The target was Mini-ribonuclease 3 from Bacillota.

Target sequence: MQKEELSKDPHLLNPLVLAFLGDATYSHCVRYHLIAKGLVKPNVLHKTANQYVSAKAQANILLTLMPLFTEEEAAVVRRGRNAKSGSSAKNADIIDYRHATAFEALVGYLYLCGKEERLAEIMEQAFAIVEGVYGHE

Starting minibinder sequence: QKKKHKKKKLLKKKEKRRKKLRKIFLAAFRQYKNFIRQNRHHHHGHHDKKAKKKEKILRAIFIAAIKLIRKAAKQQ

Predicted starting complex, target first:
């Protein structure tokens, strides 16, 4: 995939812009992972992928990995989590969306920084968390 | 100067805790994942009750490590 020149350093980008990219990047990694595992039926792929990409799954991934992040990574996560107003804090689904957005912001950040090995480590850990919780079938 | 010293000590304490939690997570994660990978390639369709029991134990240990990490994170 060809890389275009960025007009801003990734840590200067709005965390919602980072999450915009991170949503696509994470979804791509999930789809590749499922195909590599041998899932080839489209309806099974869609159903299984939802277990990884849902806001609840991403929030669980973030909360599990957050204490393990470096300070650089934690800063991106905090910015992504704090990007929304407090009125959405009443709803548990919105809390999950805030955490999911923070996870996606980190994914987008690492992608734009070219941190391919670190991103691969986080993907592997994320998939194991989902697979450990949901029974990996 | 007092604020600077306190901030530096807090950062060192957070880093030591992060390294400890990471070691626990990676140990449980790698045992579980390596067992699943080895058993999928060599024993697919094999009905070994010992292998299924070990998988359940390793999965439970990994889930316990996840719970420990999440509990520790609430103390931050």
């Amino acid at each position: 995939m060809q890389k275009e020149e960025l007009s801003k350093d990734p840590h200067l980008l709005n965390p919602l812009v980072l999450a915009f990219l991170g949503d696509a990047t994470y979804s791509h990694c999930v789809r590749y992972h499922l195909i590599a595992k041998g899932l080839v039926k489209p309806n099974v792929l869609h159903k299984t992928a939802n277990q990884y990409v849902s806001a609840k799954a991403q929030a669980n991934i973030l909360l599990t990995l957050m204490p393990l992040f470096t300070e650089e990574e934690a800063a991106v996560v905090r910015r992504g989590r704090n990007a929304k107003s407090g009125s959405s804090a009443k709803n548990a689904d919105i809390i999950d969306y805030r955490h999911a957005t923070a996870f996606e912001a980190l994914v987008g950040y690492l992608y734009l920084c070219g941190k391919e090995e670190r991103l691969a480590e986080i993907m592997e850990q994320a998939f194991a968390i989902v697979e450990g919780v949901y029974g990996h079938e | 100067q007092k604020k600077k010293h306190k901030k530096k000590k807090l950062l060192k304490k957070k880093e030591k805790r992060r390294k400890k939690l990471r070691k626990i997570f990676l140990a449980a994660f790698r045992q579980y994942k390596n067992f699943i990978r080895q058993n999928r390639h060599h024993h697919h369709g094999h009905h070994d009750k010992k292998a299924k029991k070990k998988e359940k134990i390793l999965r439970a240990i990994f889930i316990a490590a996840i719970k420990l990490i999440r509990k520790a994170a609430k103390q931050q």

All structures and binding outcomes below were predicted from modeled complexes rather than measured.

In round 1, the binder mutation L21F, in helix 1, was predicted to disfavor complex formation. It replaced a branched aliphatic side chain with a larger aromatic one. Neither the starting design nor the variant could be placed reliably on the target, so no contact explained the difference. The starting design remained the current lead.

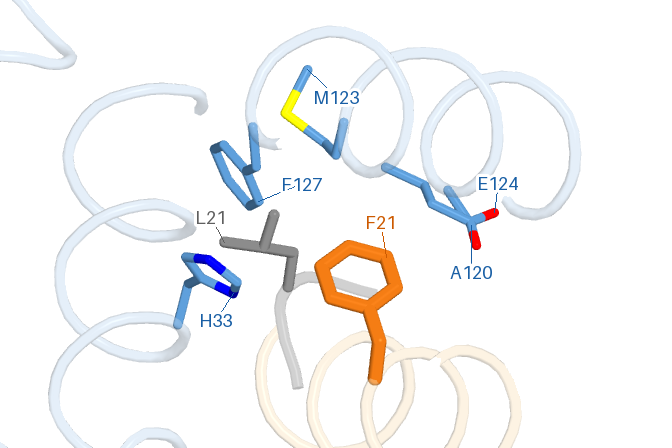
L21F near target Met123, Glu124 and Phe127, with the old binder laid onto the new pose (old side chain gray, new one orange, target residues blue). In every panel, a dashed line is a polar contact in that particular model; some don't hold up in repeat predictions, and the text doesn't count them.

Round 2 combined R59H and I63H in helix 2, and predicted binding was impaired. A long, positively charged side chain and a hydrophobic one both gave way to polar, mostly neutral histidine. The binding mode stayed uncertain, and the pair was discarded.

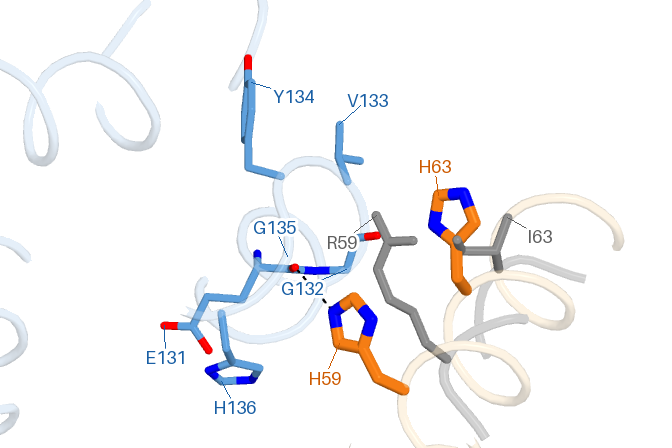
R59H and I63H with target residues Glu131 through His136.

Round 3 modified the binder through R59H alone, and its predicted affinity fell. Losing the arginine was thus unfavorable by itself, although no dependable pose showed why. The separate effect of I63H remained unknown, and the current lead was unchanged.

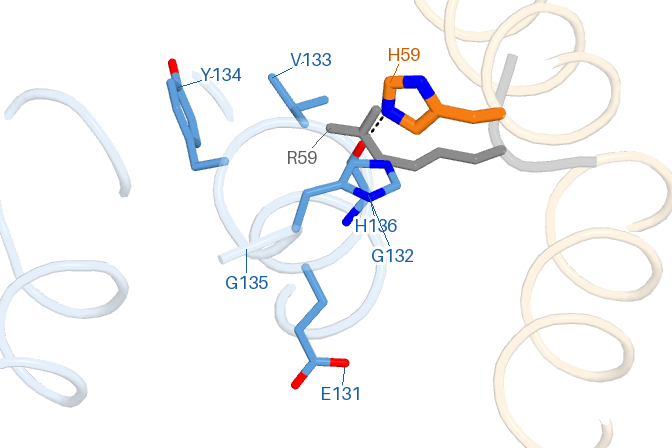
R59H with target residues Glu131 through His136.

In round 4, R18Y in helix 1 likely disfavored formation of the modeled complex. Tyrosine offered a ring and a hydroxyl in place of a flexible, charged side chain, but the binder still had no well-defined position on the target. The mutation was dropped.

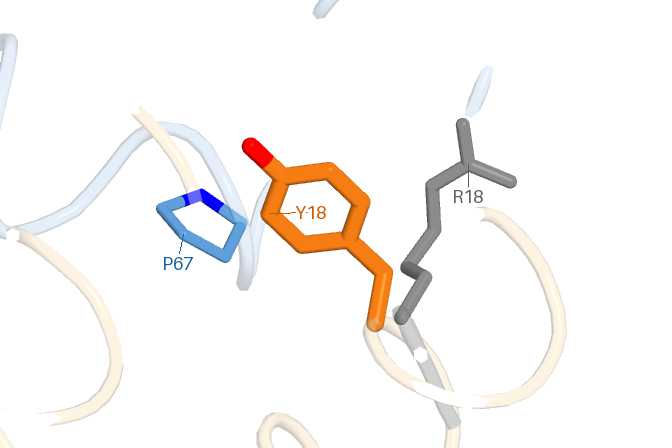
R18Y near target Pro67, with the old binder laid onto the new pose.

The R18L variant of round 5 was also impaired in predicted binding and was not kept. Its placement was again unresolved. With both an aromatic and an aliphatic replacement faring worse, arginine's charge or reach may have mattered at this position.

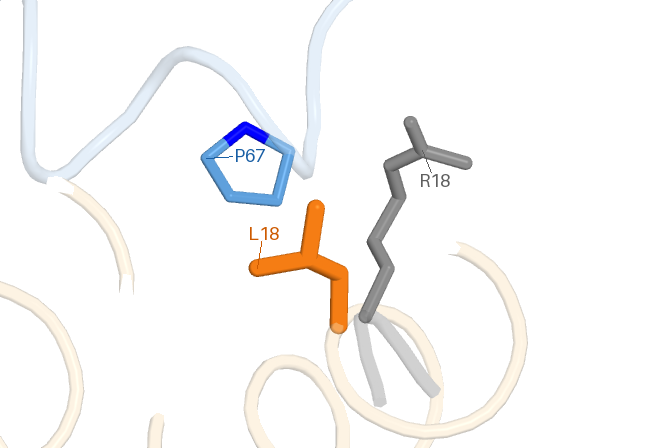
R18L near target Pro67, with the old binder laid onto the new pose.

Round 6 introduced F25N into helix 1, and the computed affinity declined. Exchanging phenylalanine for a small amide removed considerable hydrophobic surface, though neither model was reliable enough to tie that loss to a contact. The starting design stayed the current lead.

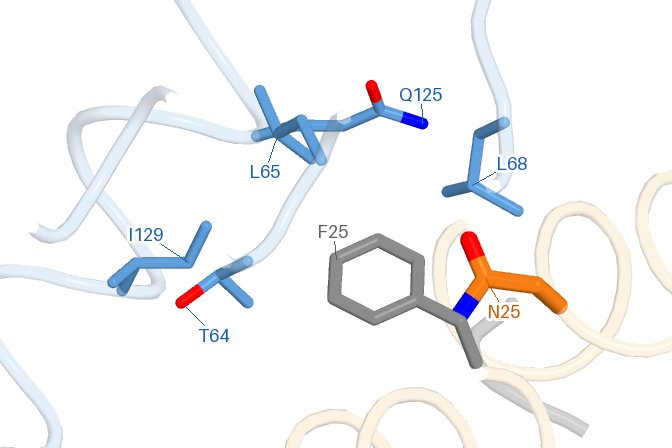
F25N with target Thr64, Leu65, Leu68, Gln125 and Ile129.

In round 7, L58A and R70Q, both in helix 2, were predicted to favor complex formation strongly. The binder now adopted a well-defined pose. Its Gln70 formed hydrogen bonds with target Thr64 and the backbone of target Asn60, while its Ala58 made no consistent contact. A neutral amide can both donate and accept hydrogen bonds, which plausibly suited this polar spot on a target helix. Because neither mutation was tested alone, the gain belonged to the pair, and the double mutant became the current lead.

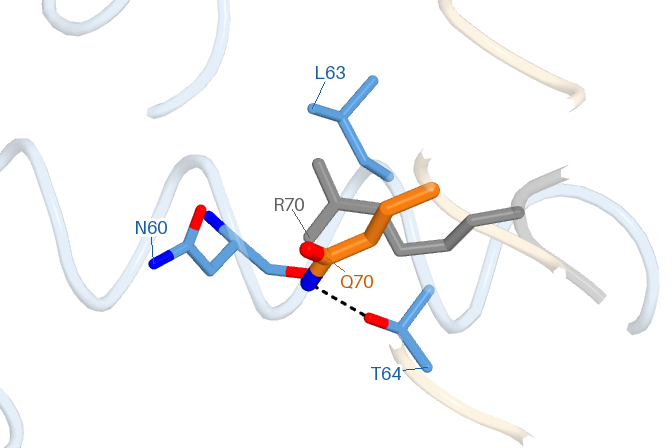
R70Q with target Asn60, Leu63 and Thr64.

In round 8, predicted binding of the R18H variant was severely impaired. In the current lead, binder Arg18 lay against target Pro67 and hydrogen-bonded to the backbone of Pro67 and of Phe69, a target loop residue. With histidine, the defined pose was lost. Like tyrosine and leucine, histidine probably could not reproduce the long reach and hydrogen-bond donors that arginine presents to backbone carbonyls. Arg18 was retained.

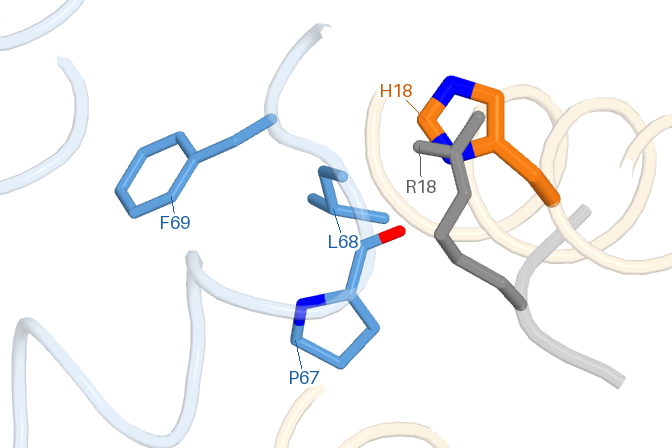
R18H with target Pro67, Leu68 and Phe69.

Round 9 altered helix 2 through E55L, and predicted affinity rose. Neither the glutamate nor the leucine touched the target consistently. New contacts appeared elsewhere: binder Tyr32 and Ile36 settled against Glu137 at the target's C-terminus, and Tyr32 also hydrogen-bonded to it. The effect therefore seemed indirect, perhaps arising from leucine's high helix propensity or from removing a negative charge that faced an acidic target. E55L was carried into the current lead.

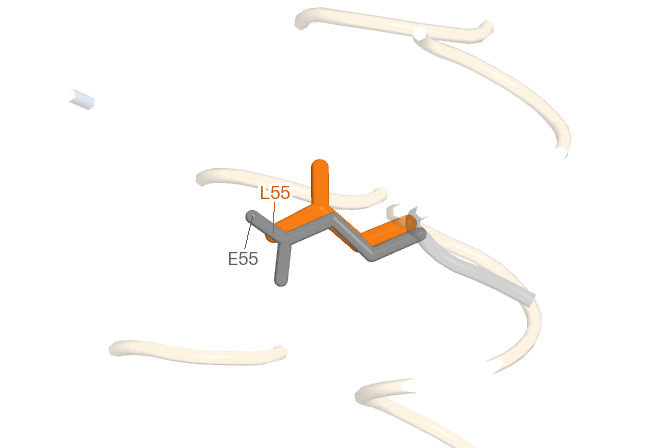
E55L, with no target residue close enough to be drawn.

Round 10 paired F25R in helix 1 with A73P in helix 2, which was expected to disfavor complex formation strongly. Binder Phe25 had rested on a largely nonpolar patch formed by target Thr64, Leu65, Leu68, Gln125 and Ile129, and binder Ala73 had touched target Leu63. The variant could no longer be positioned reliably. Arginine would bring charge into that patch, and proline tends to disrupt helices, so either could have been responsible. Both were discarded.

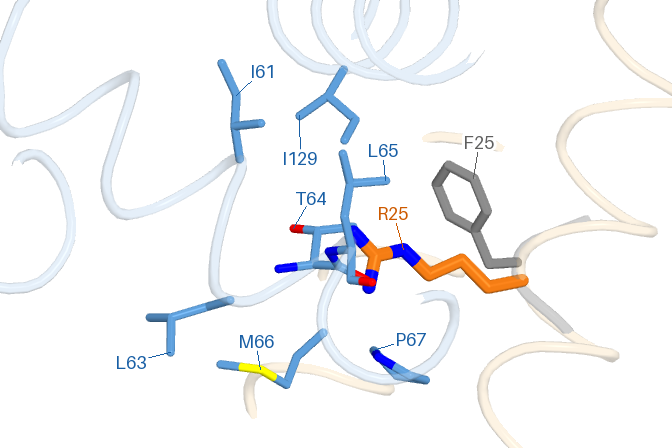
F25R near target Thr64, Leu65 and Ile129, with the variant laid onto the earlier design's pose.

The R22F variant of round 11 was markedly impaired in computed binding. Arg22, in binder helix 1, had lain across target Pro67 and Leu68, and the substitution left the binding mode uncertain. Although those partners were nonpolar, the flexible hydrocarbon stem of arginine may have fitted them better than a rigid ring. The current lead kept Arg22.

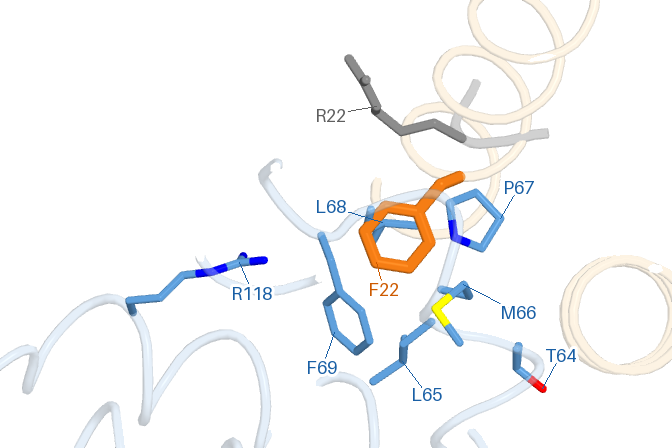
R22F near target Pro67 and Leu68, with the variant laid onto the earlier design's pose.

Round 12 modified helix 2 through F62M and I63T, and predicted affinity dropped sharply. Binder Phe62 had covered target Ala128 and Ile129, while binder Ile63 sat against target Gly132. Alanine and glycine leave a shallow helix surface that bulky nonpolar side chains can cover closely. Flexible methionine and smaller, polar threonine presumably did so less well, and no dependable pose remained. Their effects could not be separated, and neither was kept.

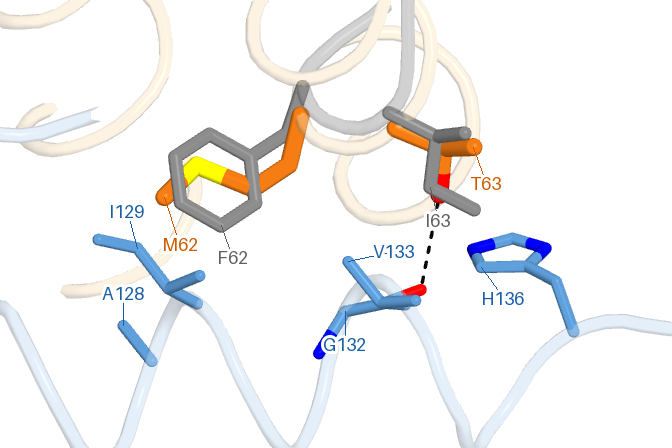
F62M and I63T with target Ala128, Ile129, Gly132 and Val133.

In round 13, F62Y was predicted to disfavor complex formation heavily. The mutation added only a hydroxyl to the ring that contacted target Ala128 and Ile129, yet the binder lost its defined placement. This suggested a snug, nonpolar site with little room or no partner for a polar group. Phe62 stayed in the current lead.

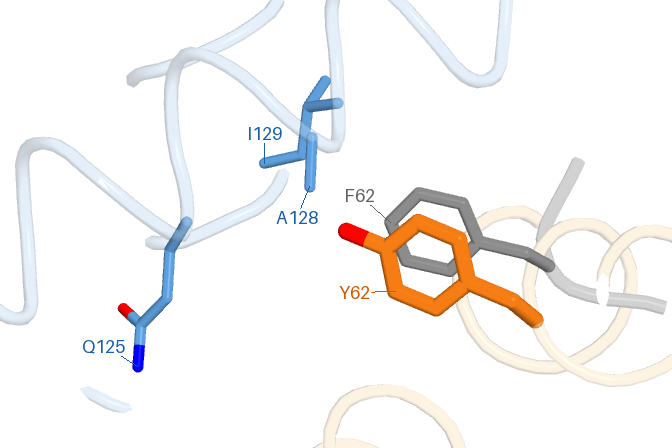
F62Y with target Gln125, Ala128 and Ile129.

In round 14, the I69N variant showed improved binding in the model. Ile69, in binder helix 2, had leaned on target Thr64 and Pro67. Asparagine preserved that packing and added a hydrogen bond to the Thr64 backbone. Nearby, binder Gln70 gained packing against target Leu63 and Thr64, and binder Lys74 against Leu63, while binder Phe25 lost contact with target Gln125. Proline lacks a backbone NH and can leave carbonyls in the preceding helical turn available, which may explain why a small amide suited this spot. The variant became the current lead.

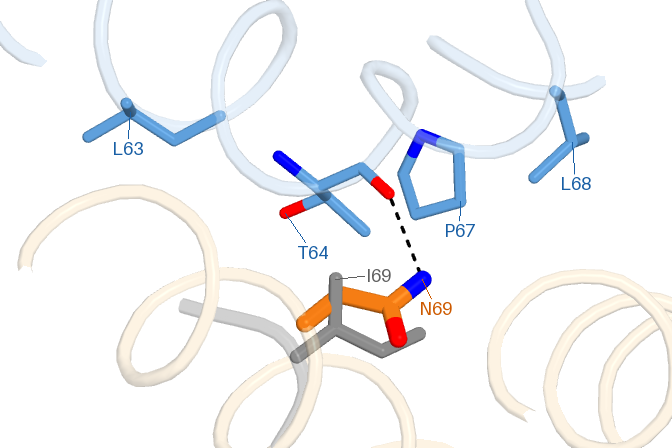
I69N with target Leu63, Thr64, Pro67 and Leu68.

Round 15 changed helix 1 through K33Y, and the expected affinity fell steeply. Binder Lys33 had lain alongside target Glu124 and formed a salt bridge with it. Neutral tyrosine could not supply that charge pairing, which probably contributed to the loss of a reliable pose. The mutation was dropped.

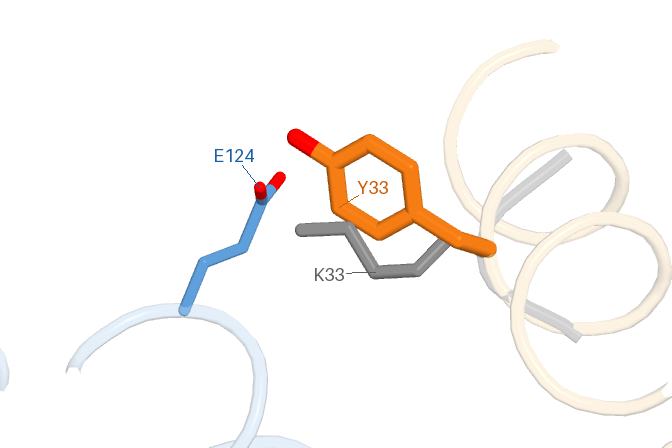
K33Y near target Glu124, with the variant laid onto the earlier design's pose.

In round 16, L21W likely disfavored formation of the modeled complex. Tryptophan still touched target Pro67, as binder Leu21 had, so the contacts did not account for the decline. Together with L21F, the result suggested that aromatic bulk offered no advantage here, and leucine was retained.

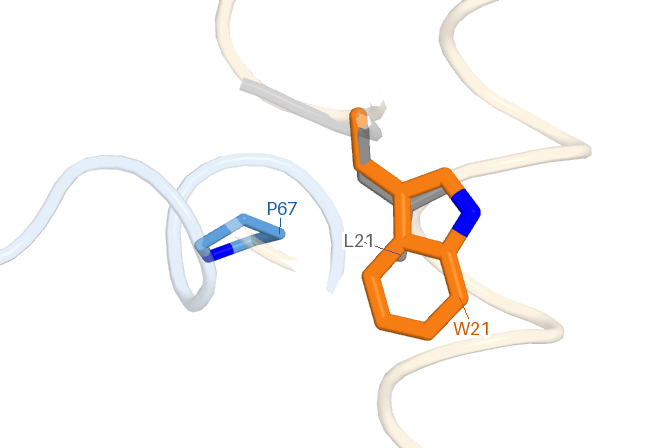
L21W with target Pro67.

Predicted binding of the F29K variant in round 17 was greatly impaired. Phe29, in binder helix 1, had spread over target Glu124, Gln125 and Ala128, whereas the lysine variant had no settled pose. Despite the neighboring glutamate, the position appeared to need a broad nonpolar face more than a positive charge. The current lead was unchanged.

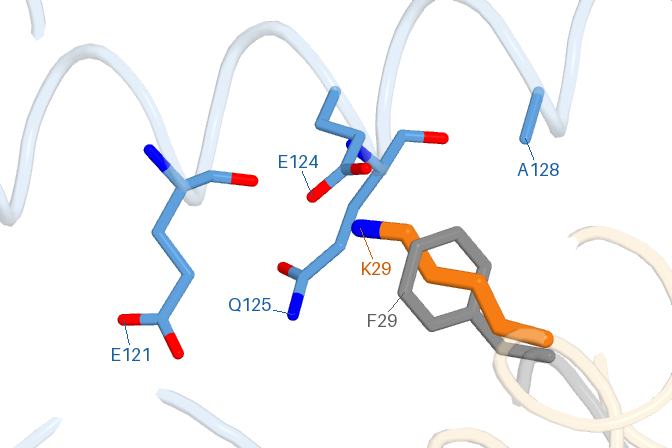
F29K near target Glu124, Gln125 and Ala128, with the variant laid onto the earlier design's pose.

Round 18 introduced F62I, and computed affinity fell substantially. Isoleucine kept the hydrophobic character of binder Phe62, but the defined pose against target Ala128 and Ile129 was lost. Considered with the tyrosine and methionine variants, this implied that the site depended on the shape of the phenyl ring as well as its nonpolar character. The mutation was not kept.

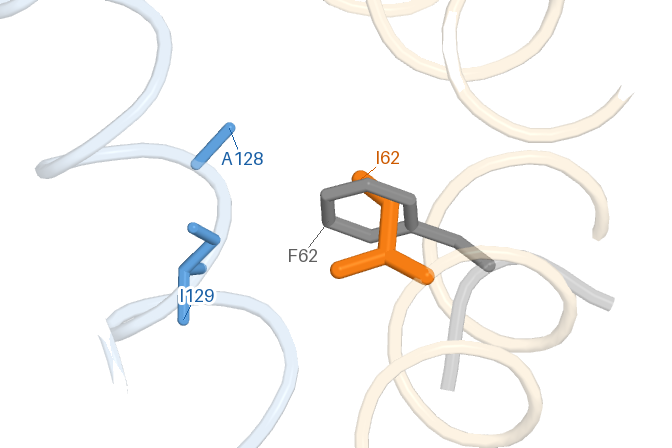
F62I with target Ala128 and Ile129.

The best design overall was the round 14 variant, carrying E55L, L58A, I69N and R70Q. Its predicted binding was far better than that of the starting design, and its interface was modeled with confidence. The Glu137 contacts seen in round 9 were not part of that interface.

Final sequence: QKKKHKKKKLLKKKEKRRKKLRKIFLAAFRQYKNFIRQNRHHHHGHHDKKAKKKLKIARAIFIAAIKLNQKAAKQQ

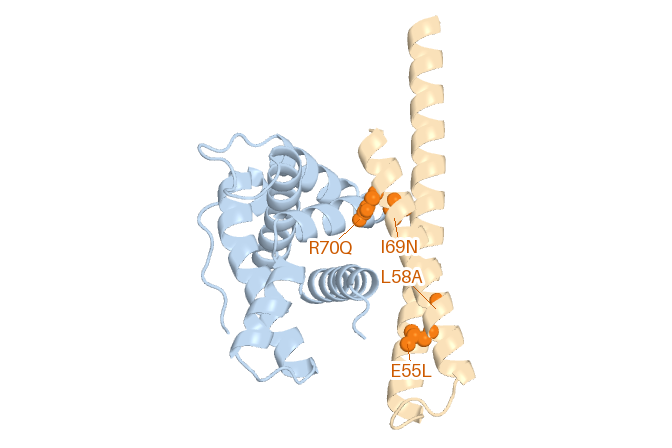
The final complex, with the target pale blue, the binder pale orange and side chains that differ from the start as orange spheres.

The predictions favored a nonpolar center laid across two helical stretches of the target, Asn60 to Leu68 and Glu124 to Tyr134. Binder Phe25 covered target Thr64, Leu65, Leu68 and Ile129, binder Phe29 covered target Glu124, Gln125 and Ala128, and binder Phe62 covered target Ala128 and Ile129. Binder Leu21, Leu26, Tyr32, Ile63, Ile66 and Ala73 extended this packing, as did binder Arg22 and Lys74.

Around that center, the favored side chains were polar and matched to particular partners. Long arginines at binder positions 18 and 59 reached the target backbone, the first at Pro67 and the second at Gly132 and Val133. A lysine at binder position 33 paired with target Glu124, and neutral amides at binder positions 69 and 70 hydrogen-bonded around target Thr64 and Asn60. Away from the contact surface, leucine was preferred to glutamate at binder position 55, while alanine at 58 was supported only together with Gln70.

The predictions argued against polar or charged replacements for the central phenylalanines, even conservative changes at binder Phe62, aromatic rings at binder positions 21 and 22, and loss of the basic side chains at 18, 33 and 59. Proline within helix 2 also appeared best avoided, although it was never tested alone.